# Mutating a nanobody against a DUF4314 protein

The target is a DUF4314 domain-containing protein from Ruminococcus flavefaciens.

Target sequence: MQFPNERQLQALRERYPVGTRIRLIRMADDIAPVPPGTTGTVAIIDDAGNIHMKWDNGRSLALIEGADEFEVISGG

Starting nanobody, numbered sequentially along the chain: EVQLQASGGGLVQAGGSLRLSCAASRSISGILGMGWYRQAPGKQRELVASILMGGRTRYPDSVKGRFAISRDNAENTVYLQMNSLKPEDTAVYYCNTLVNYSTEFWGQGTQVTVSS

Modelled complex:
Amino acid sequence: MQFPNERQLQALRERYPVGTRIRLIRMADDIAPVPPGTTGTVAIIDDAGNIHMKWDNGRSLALIEGADEFEVISGG
Amino acid sequence: EVQLQASGGGLVQAGGSLRLSCAASRSISGILGMGWYRQAPGKQRELVASILMGGRTRYPDSVKGRFAISRDNAENTVYLQMNSLKPEDTAVYYCNTLVNYSTEFWGQGTQVTVSS
């Protein structure tokens, strides 16, 4: 399955609401990935299920649950 | 104001190919991703391809291996190459972009009709 259905999309938005703090573990298949260990904040989850980030280093590359490895971190 | 224009649709026989393009009326900064959708009469609009600013692409199983999305970075133009077309691919195809975490621009649709 490549795109979430409506139920999956709702669950994704509930799991990672806007403002969620995330640490990147590994970003798959990108030419210039965000470095592992970078932290950032969830800005929006679009209808394709991309988790668009405001990374603390100024980058904006999105995350895909199931493809990229990341963790929610406490505190903001 | 930015306008998106999808083009390249038409009538094609099953097994054929079409290449759609989506161009903005002026340069857009802050693009986070672009996508192609389709909608057949009486059906819900469905996403058939997406491309993120980093170049990563995704497709649903119904078109994977047959459709390819690509982007011209210099012109912010996105393309959809559709191969091995089937009658069930008949729909109006739309493109969109996500800009600045909140603004989605949508294009006018282009009709694709695949005859058996």

Every structure and binding outcome here comes from computation rather than experiment.

Mutant 1 changes the binder's serine 50 to valine, in CDR2, where serine rests against the target's Phe3. The binder is predicted to end up binding better, and this becomes the current lead. Valine keeps the contact, and its greasy side chain probably suits an aromatic ring better than a hydroxyl does. CDR3 contacts also shift, so the gain may not be purely local.

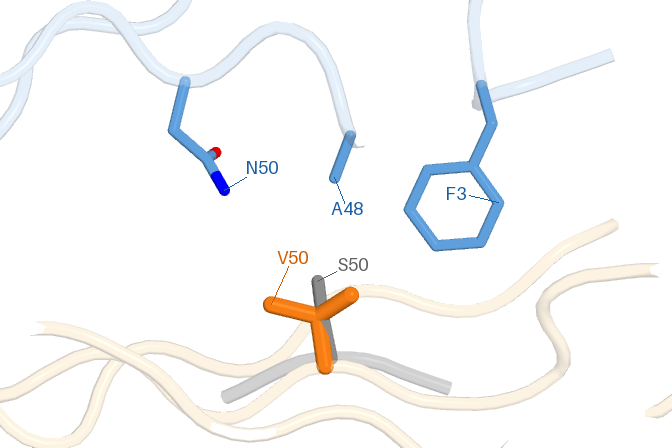
Serine 50 to valine near Phe3, Ala48 and Asn50, with the old side chain gray, the new one orange and target residues blue. Each close-up shows one of several predicted models, with close polar atoms joined by dashes; the text follows the consensus of the predictions, so the two can differ.

Mutant 2 changes arginine 58 to histidine. This CDR2 arginine lies against the target's Phe3 and Ile64 and hydrogen bonds to its Asn50 and Ala48 backbone. Predicted affinity is sharply reduced, and no reliable binding pose emerges. Histidine is probably too short to span those partners.

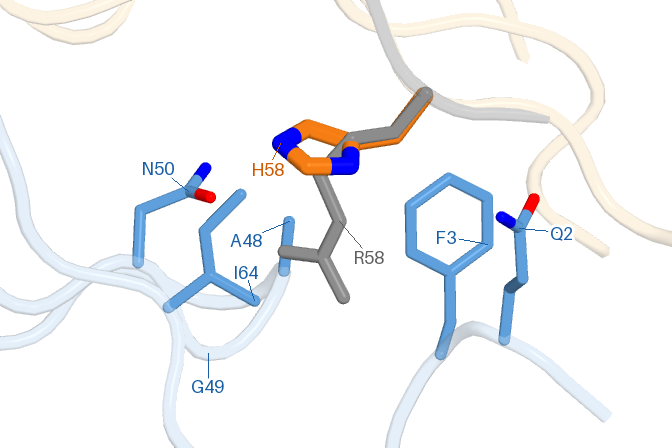
Arginine 58 to histidine, overlaid on the earlier pose near target Phe3, Ala48, Asn50 and Ile64.

Mutant 3 changes leucine 98 to histidine, in CDR3, where leucine contacts the target's Asp46 and Ala48. The modelled outcome is a loss of binding. Histidine hydrogen bonds to Asp46 but gives up Ala48. The new bond may not repay the cost of stripping water from polar groups.

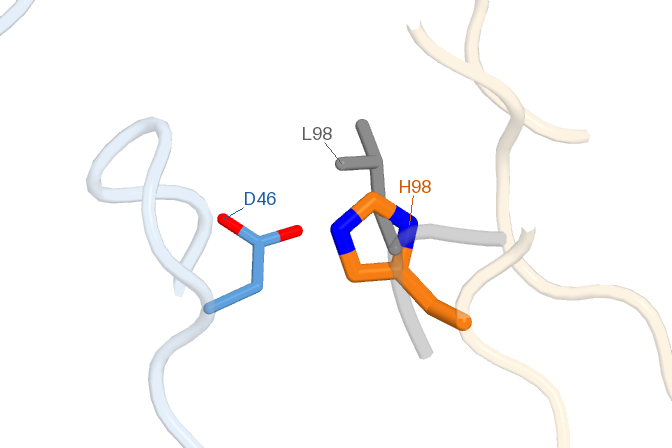
Leucine 98 to histidine beside target Asp46, with the old binder overlaid on the new pose.

Mutant 4 changes glycine 54 to alanine, at a CDR2 position that only grazes the target's Leu61. Predicted binding stays about where it was, and the mutation is not kept. Alanine also just brushes Leu61, so its methyl seems to add little.

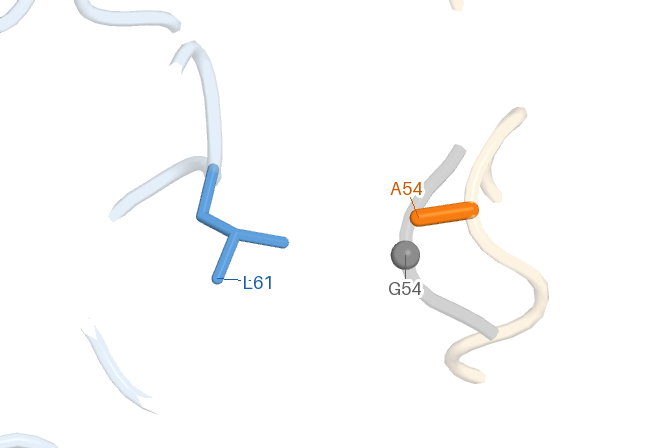
Glycine 54 to alanine beside target Leu61.

Mutant 5 changes tyrosine 59 to histidine, replacing a CDR2 residue in faint contact with the target's Phe3. The model expects binding to hold, and the current lead stands. Histidine skims the target's Met1 and Phe3, while the binder's Arg58 picks up Met1. The tyrosine ring apparently contributes little.

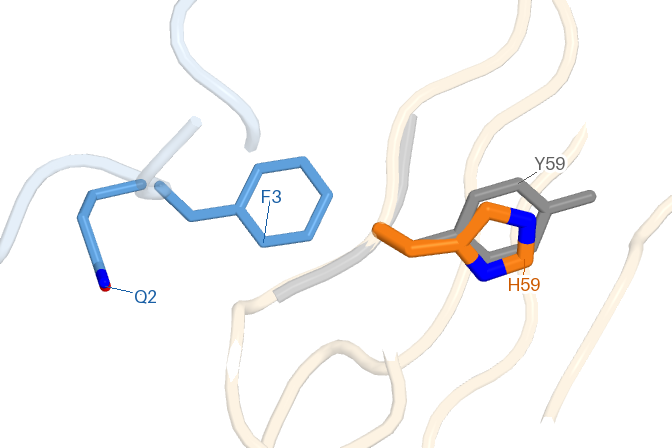
Tyrosine 59 to histidine near target Gln2 and Phe3.

Mutant 6 changes arginine 58 to threonine, at the position linking the target's Phe3, Ala48, Asn50 and Ile64. Introducing it is predicted to lower binding steeply, with no dependable placement on the target. Threonine can hydrogen bond, but likely lacks the reach to do so here.

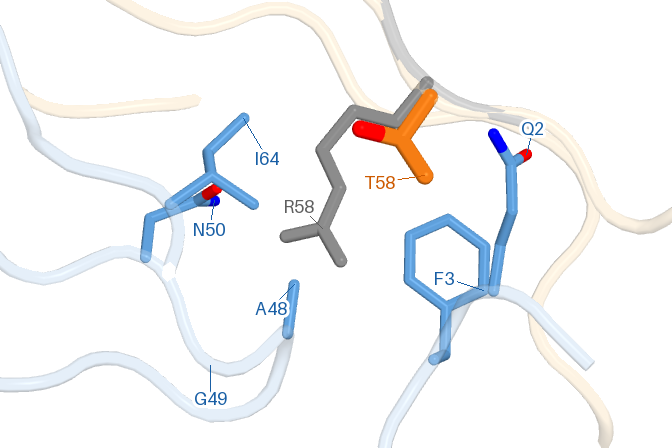
Arginine 58 to threonine, overlaid on the earlier pose near target Phe3, Ala48, Asn50 and Ile64.

Mutant 7 changes glycine 33 to alanine, in CDR1, where glycine has no consistent target contact. The modelled binder ends up binding better, so Ala33 joins Val50 in the current lead. Alanine only brushes the target's His52, but elsewhere the binder's Met53 gains Leu61, its Asp61 gains Gln2, and its Leu98 trades Asp46 for His52, which Val99 loses. Replacing a flexible glycine may steady the loop and help seat its neighbors.

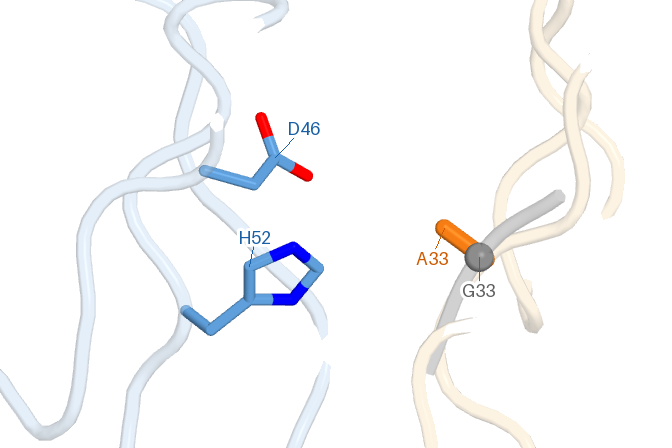
Glycine 33 to alanine near target Asp46 and His52.

Mutant 8 changes leucine 52 to lysine. This CDR2 leucine sits against the target's Asn50 and Ala62. Computed affinity is greatly reduced, with no convincing pose. A site suited to a compact hydrophobic residue probably cannot accommodate a long, charged one.

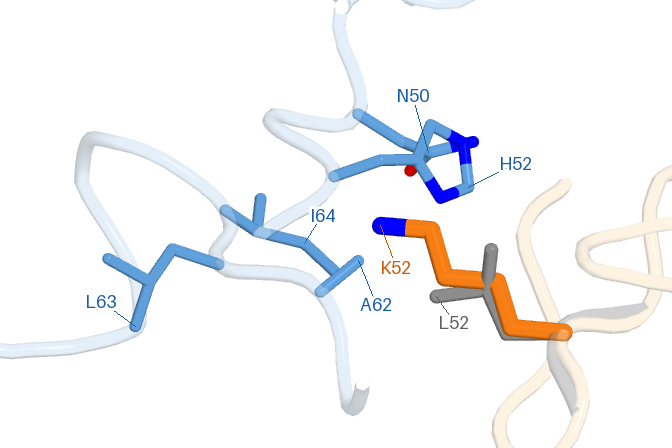
Leucine 52 to lysine, overlaid on the earlier pose near target Asn50, His52 and Ala62.

Mutant 9 changes tyrosine 101 to phenylalanine. In the current lead, this CDR3 tyrosine covers the target's Ala43, Ile44, His52, Met53 and Lys54 and hydrogen bonds to that methionine's backbone. The predicted outcome is essentially no change, and tyrosine stays. Phenylalanine keeps the packing without the hydrogen bond, suggesting that the ring does most of the work.

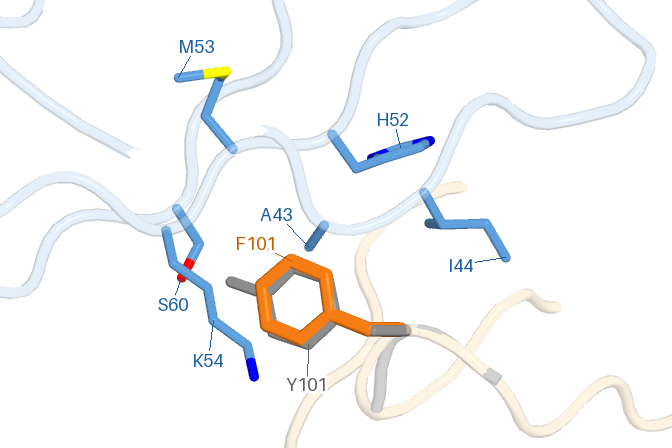
Tyrosine 101 to phenylalanine near target Ala43, Ile44, His52, Met53 and Lys54.

Mutant 10 changes leucine 52 to tyrosine, again beside the target's Asn50 and Ala62. Predicted binding gets much worse, and the model cannot settle on a pose. Tyrosine is uncharged, so its size and rigid shape are the likelier problem.

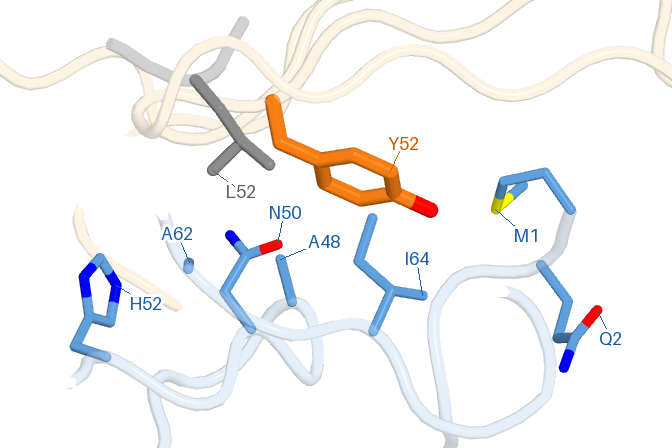
Leucine 52 to tyrosine near target Asn50, His52 and Ala62.

Mutant 11 changes arginine 56 to asparagine. This CDR2 arginine forms a salt bridge with the target's Asp68, leans on Ile64 and hydrogen bonds to the Ala62 backbone. The model expects binding to fall a long way and finds no trustworthy arrangement. Short, neutral asparagine cannot form the salt bridge and probably misses the other partners too.

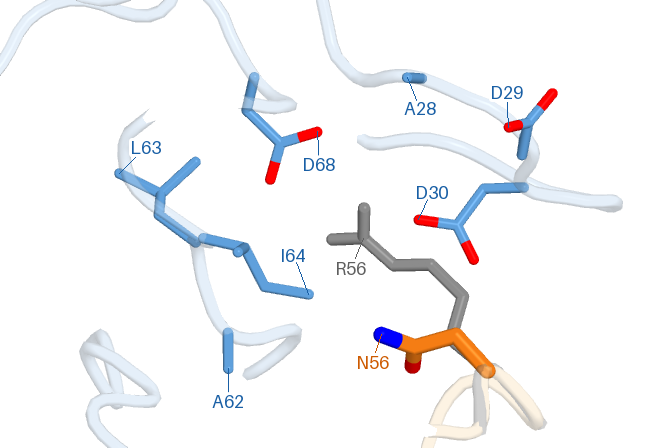
Arginine 56 to asparagine, overlaid on the earlier pose near target Ala62, Ile64 and Asp68.

Mutant 12 changes leucine 52 to tryptophan, at the contact with the target's Asn50 and Ala62. Introducing it should, by prediction, lower binding drastically, and no clear pose appears. Tryptophan is hydrophobic but bulky, which supports the idea that space here is tight.

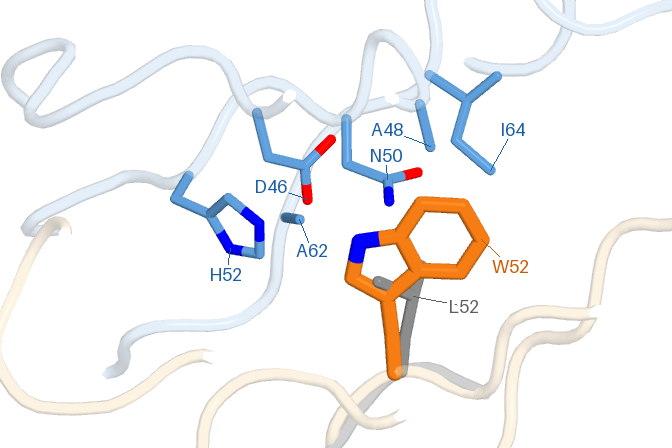
Leucine 52 to tryptophan, overlaid on the earlier pose near target Asn50, His52 and Ala62.

Mutant 13 changes leucine 32 to alanine, in CDR1, where leucine lies against the target's His52. The binder is expected to end up binding worse. Alanine still touches His52, but the binder's Met53 loses Leu61, its Asp61 loses Gln2, and its Tyr101 loses the hydrogen bond to the target backbone. Leucine's bulk may brace the surrounding interface.

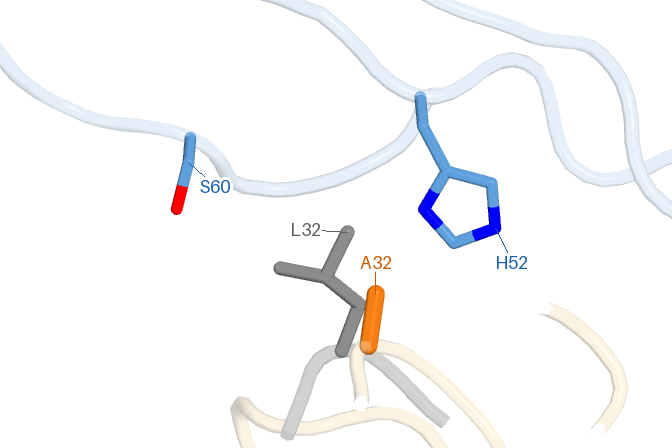
Leucine 32 to alanine near target His52 and Ser60.

Mutant 14 changes arginine 56 to tyrosine, replacing the partner of the target's Ala62, Ile64 and Asp68. Predicted affinity is heavily reduced, with no credible pose. Tyrosine offers size and a hydrogen bond donor but, like asparagine, no positive charge, pointing to the salt bridge as important.

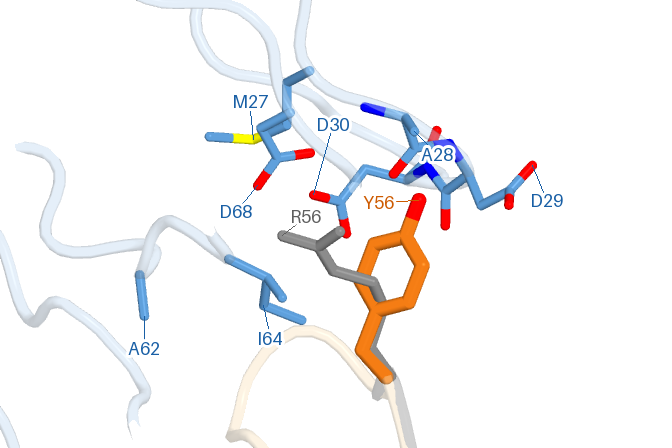
Arginine 56 to tyrosine, overlaid on the earlier pose near target Ala62, Ile64 and Asp68.

Mutant 15 changes arginine 58 to methionine, where arginine packs against the target's Phe3 and Ile64 and bonds to Ala48 and Asn50. The computed outcome is a large loss, and the binder's placement becomes uncertain. Methionine mimics arginine's greasy stem but lacks its polar tip. Together with histidine and threonine, this suggests the site needs both reach and hydrogen bond donors.

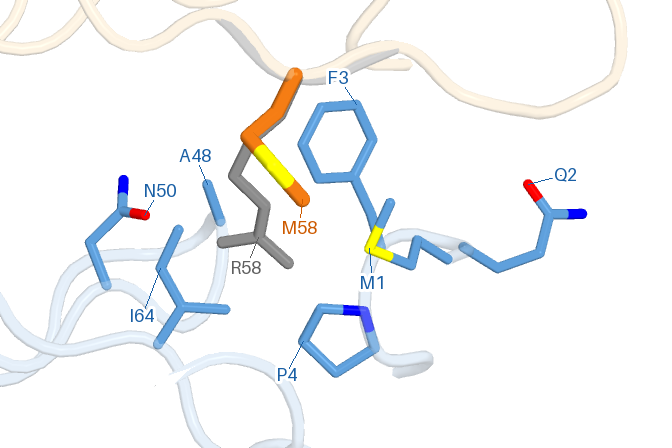
Arginine 58 to methionine, overlaid on the earlier pose near target Phe3, Ala48, Asn50 and Ile64.

Mutant 16 changes tyrosine 101 to arginine, on the target patch formed by Ala43, Ile44 and His52 through Lys54. Modelled binding gets far worse, without a reliable pose. Unlike phenylalanine, arginine gives up the aromatic ring, and it would likely bring positive charge close to the target's Lys54.

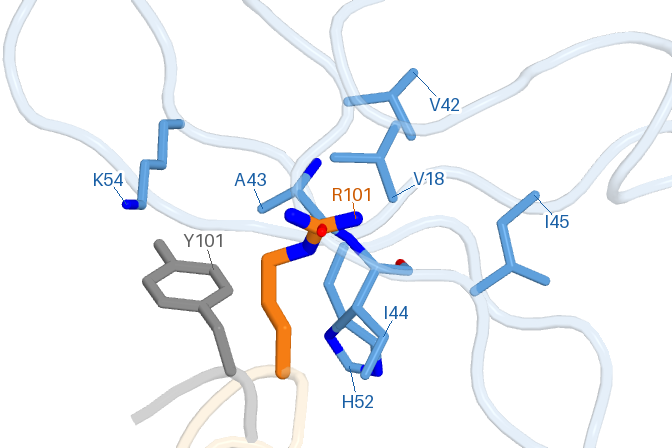
Tyrosine 101 to arginine, overlaid on the earlier pose near target Ala43, Ile44, His52 and Lys54.

Mutant 17 changes tyrosine 59 to glutamate, where tyrosine now grazes the target's Met1 and Phe3. The model expects binding to rise, and Glu59 joins the current lead. Glutamate's own contacts are just as faint, but the binder's framework Asp61 leaves Gln2 for Met1, packing against it and forming a backbone-to-backbone hydrogen bond. Added negative charge may favor the target's amino terminus, which would fit histidine making no difference, though the contacts do not establish this.

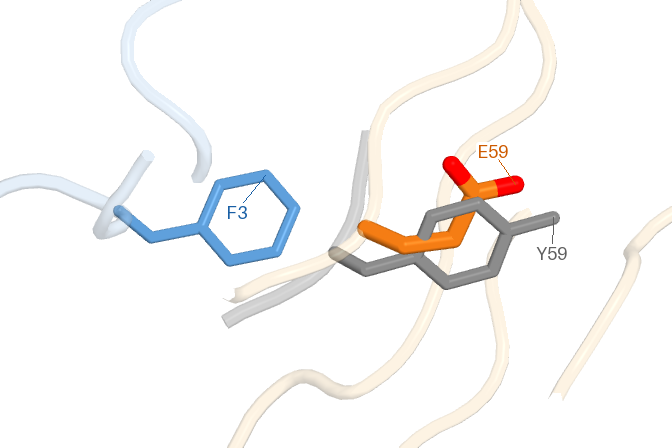
Tyrosine 59 to glutamate near target Phe3.

Mutant 18 revisits leucine 52 to lysine, now with Glu59 present and leucine still against the target's Asn50 and Ala62. Introducing it is again predicted to lower binding severely, leaving no well-defined pose, and the current lead stands. The mismatch seems local to this site.

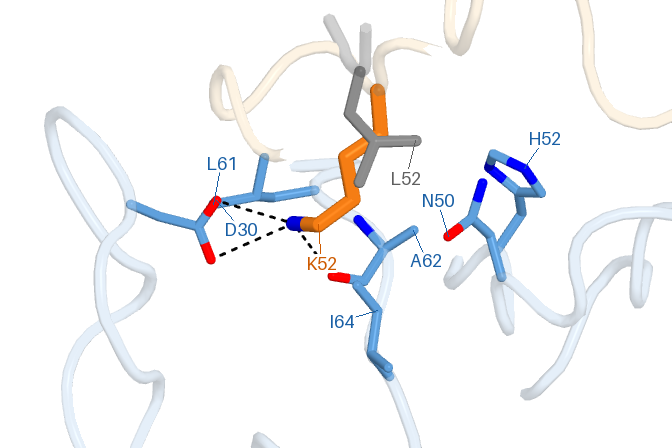
Leucine 52 to lysine near target Asn50, His52 and Ala62.

The best design overall is mutant 17, combining serine 50 to valine, glycine 33 to alanine and tyrosine 59 to glutamate. It is predicted to bind far better than the starting nanobody, with moderate confidence in the modelled interface.

Final sequence: EVQLQASGGGLVQAGGSLRLSCAASRSISGILAMGWYRQAPGKQRELVAVILMGGRTREPDSVKGRFAISRDNAENTVYLQMNSLKPEDTAVYYCNTLVNYSTEFWGQGTQVTVSS

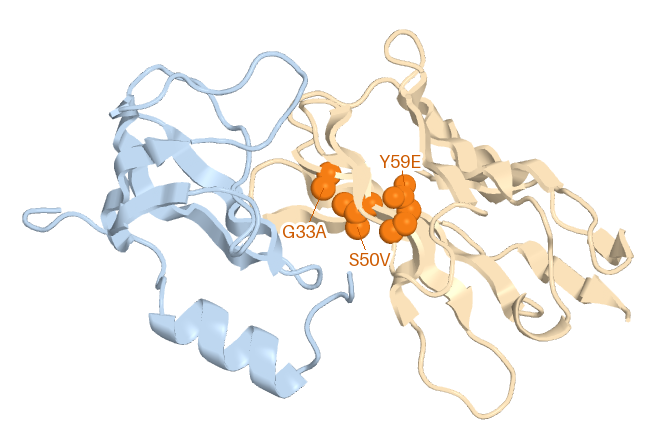
The final complex, with the target pale blue, the binder pale orange and side chains that differ from the start as orange spheres.

For this target, the predictions favor an interface built around three CDR2 residues. The binder's Arg58 supplies a long stem against Phe3 and Ile64 and hydrogen bonds to Asn50 and the Ala48 backbone. Its Arg56 supplies positive charge for Asp68, and its Leu52 a compact hydrophobic fit against Asn50 and Ala62. Binder position 101 needs an aromatic ring, tyrosine or phenylalanine, over the patch around the target's Ile44 and His52.

Around that core, the model prefers leucines at binder positions 32 and 98 against His52, and valine at 50 against Phe3, which framework Leu47 and Pro60 also contact. Alanine at 33 and glutamate at 59 seem to help indirectly. The predictions argue against replacing either arginine, putting bulk or positive charge at 52, trimming 32 to alanine, or placing histidine at 98 or arginine at 101.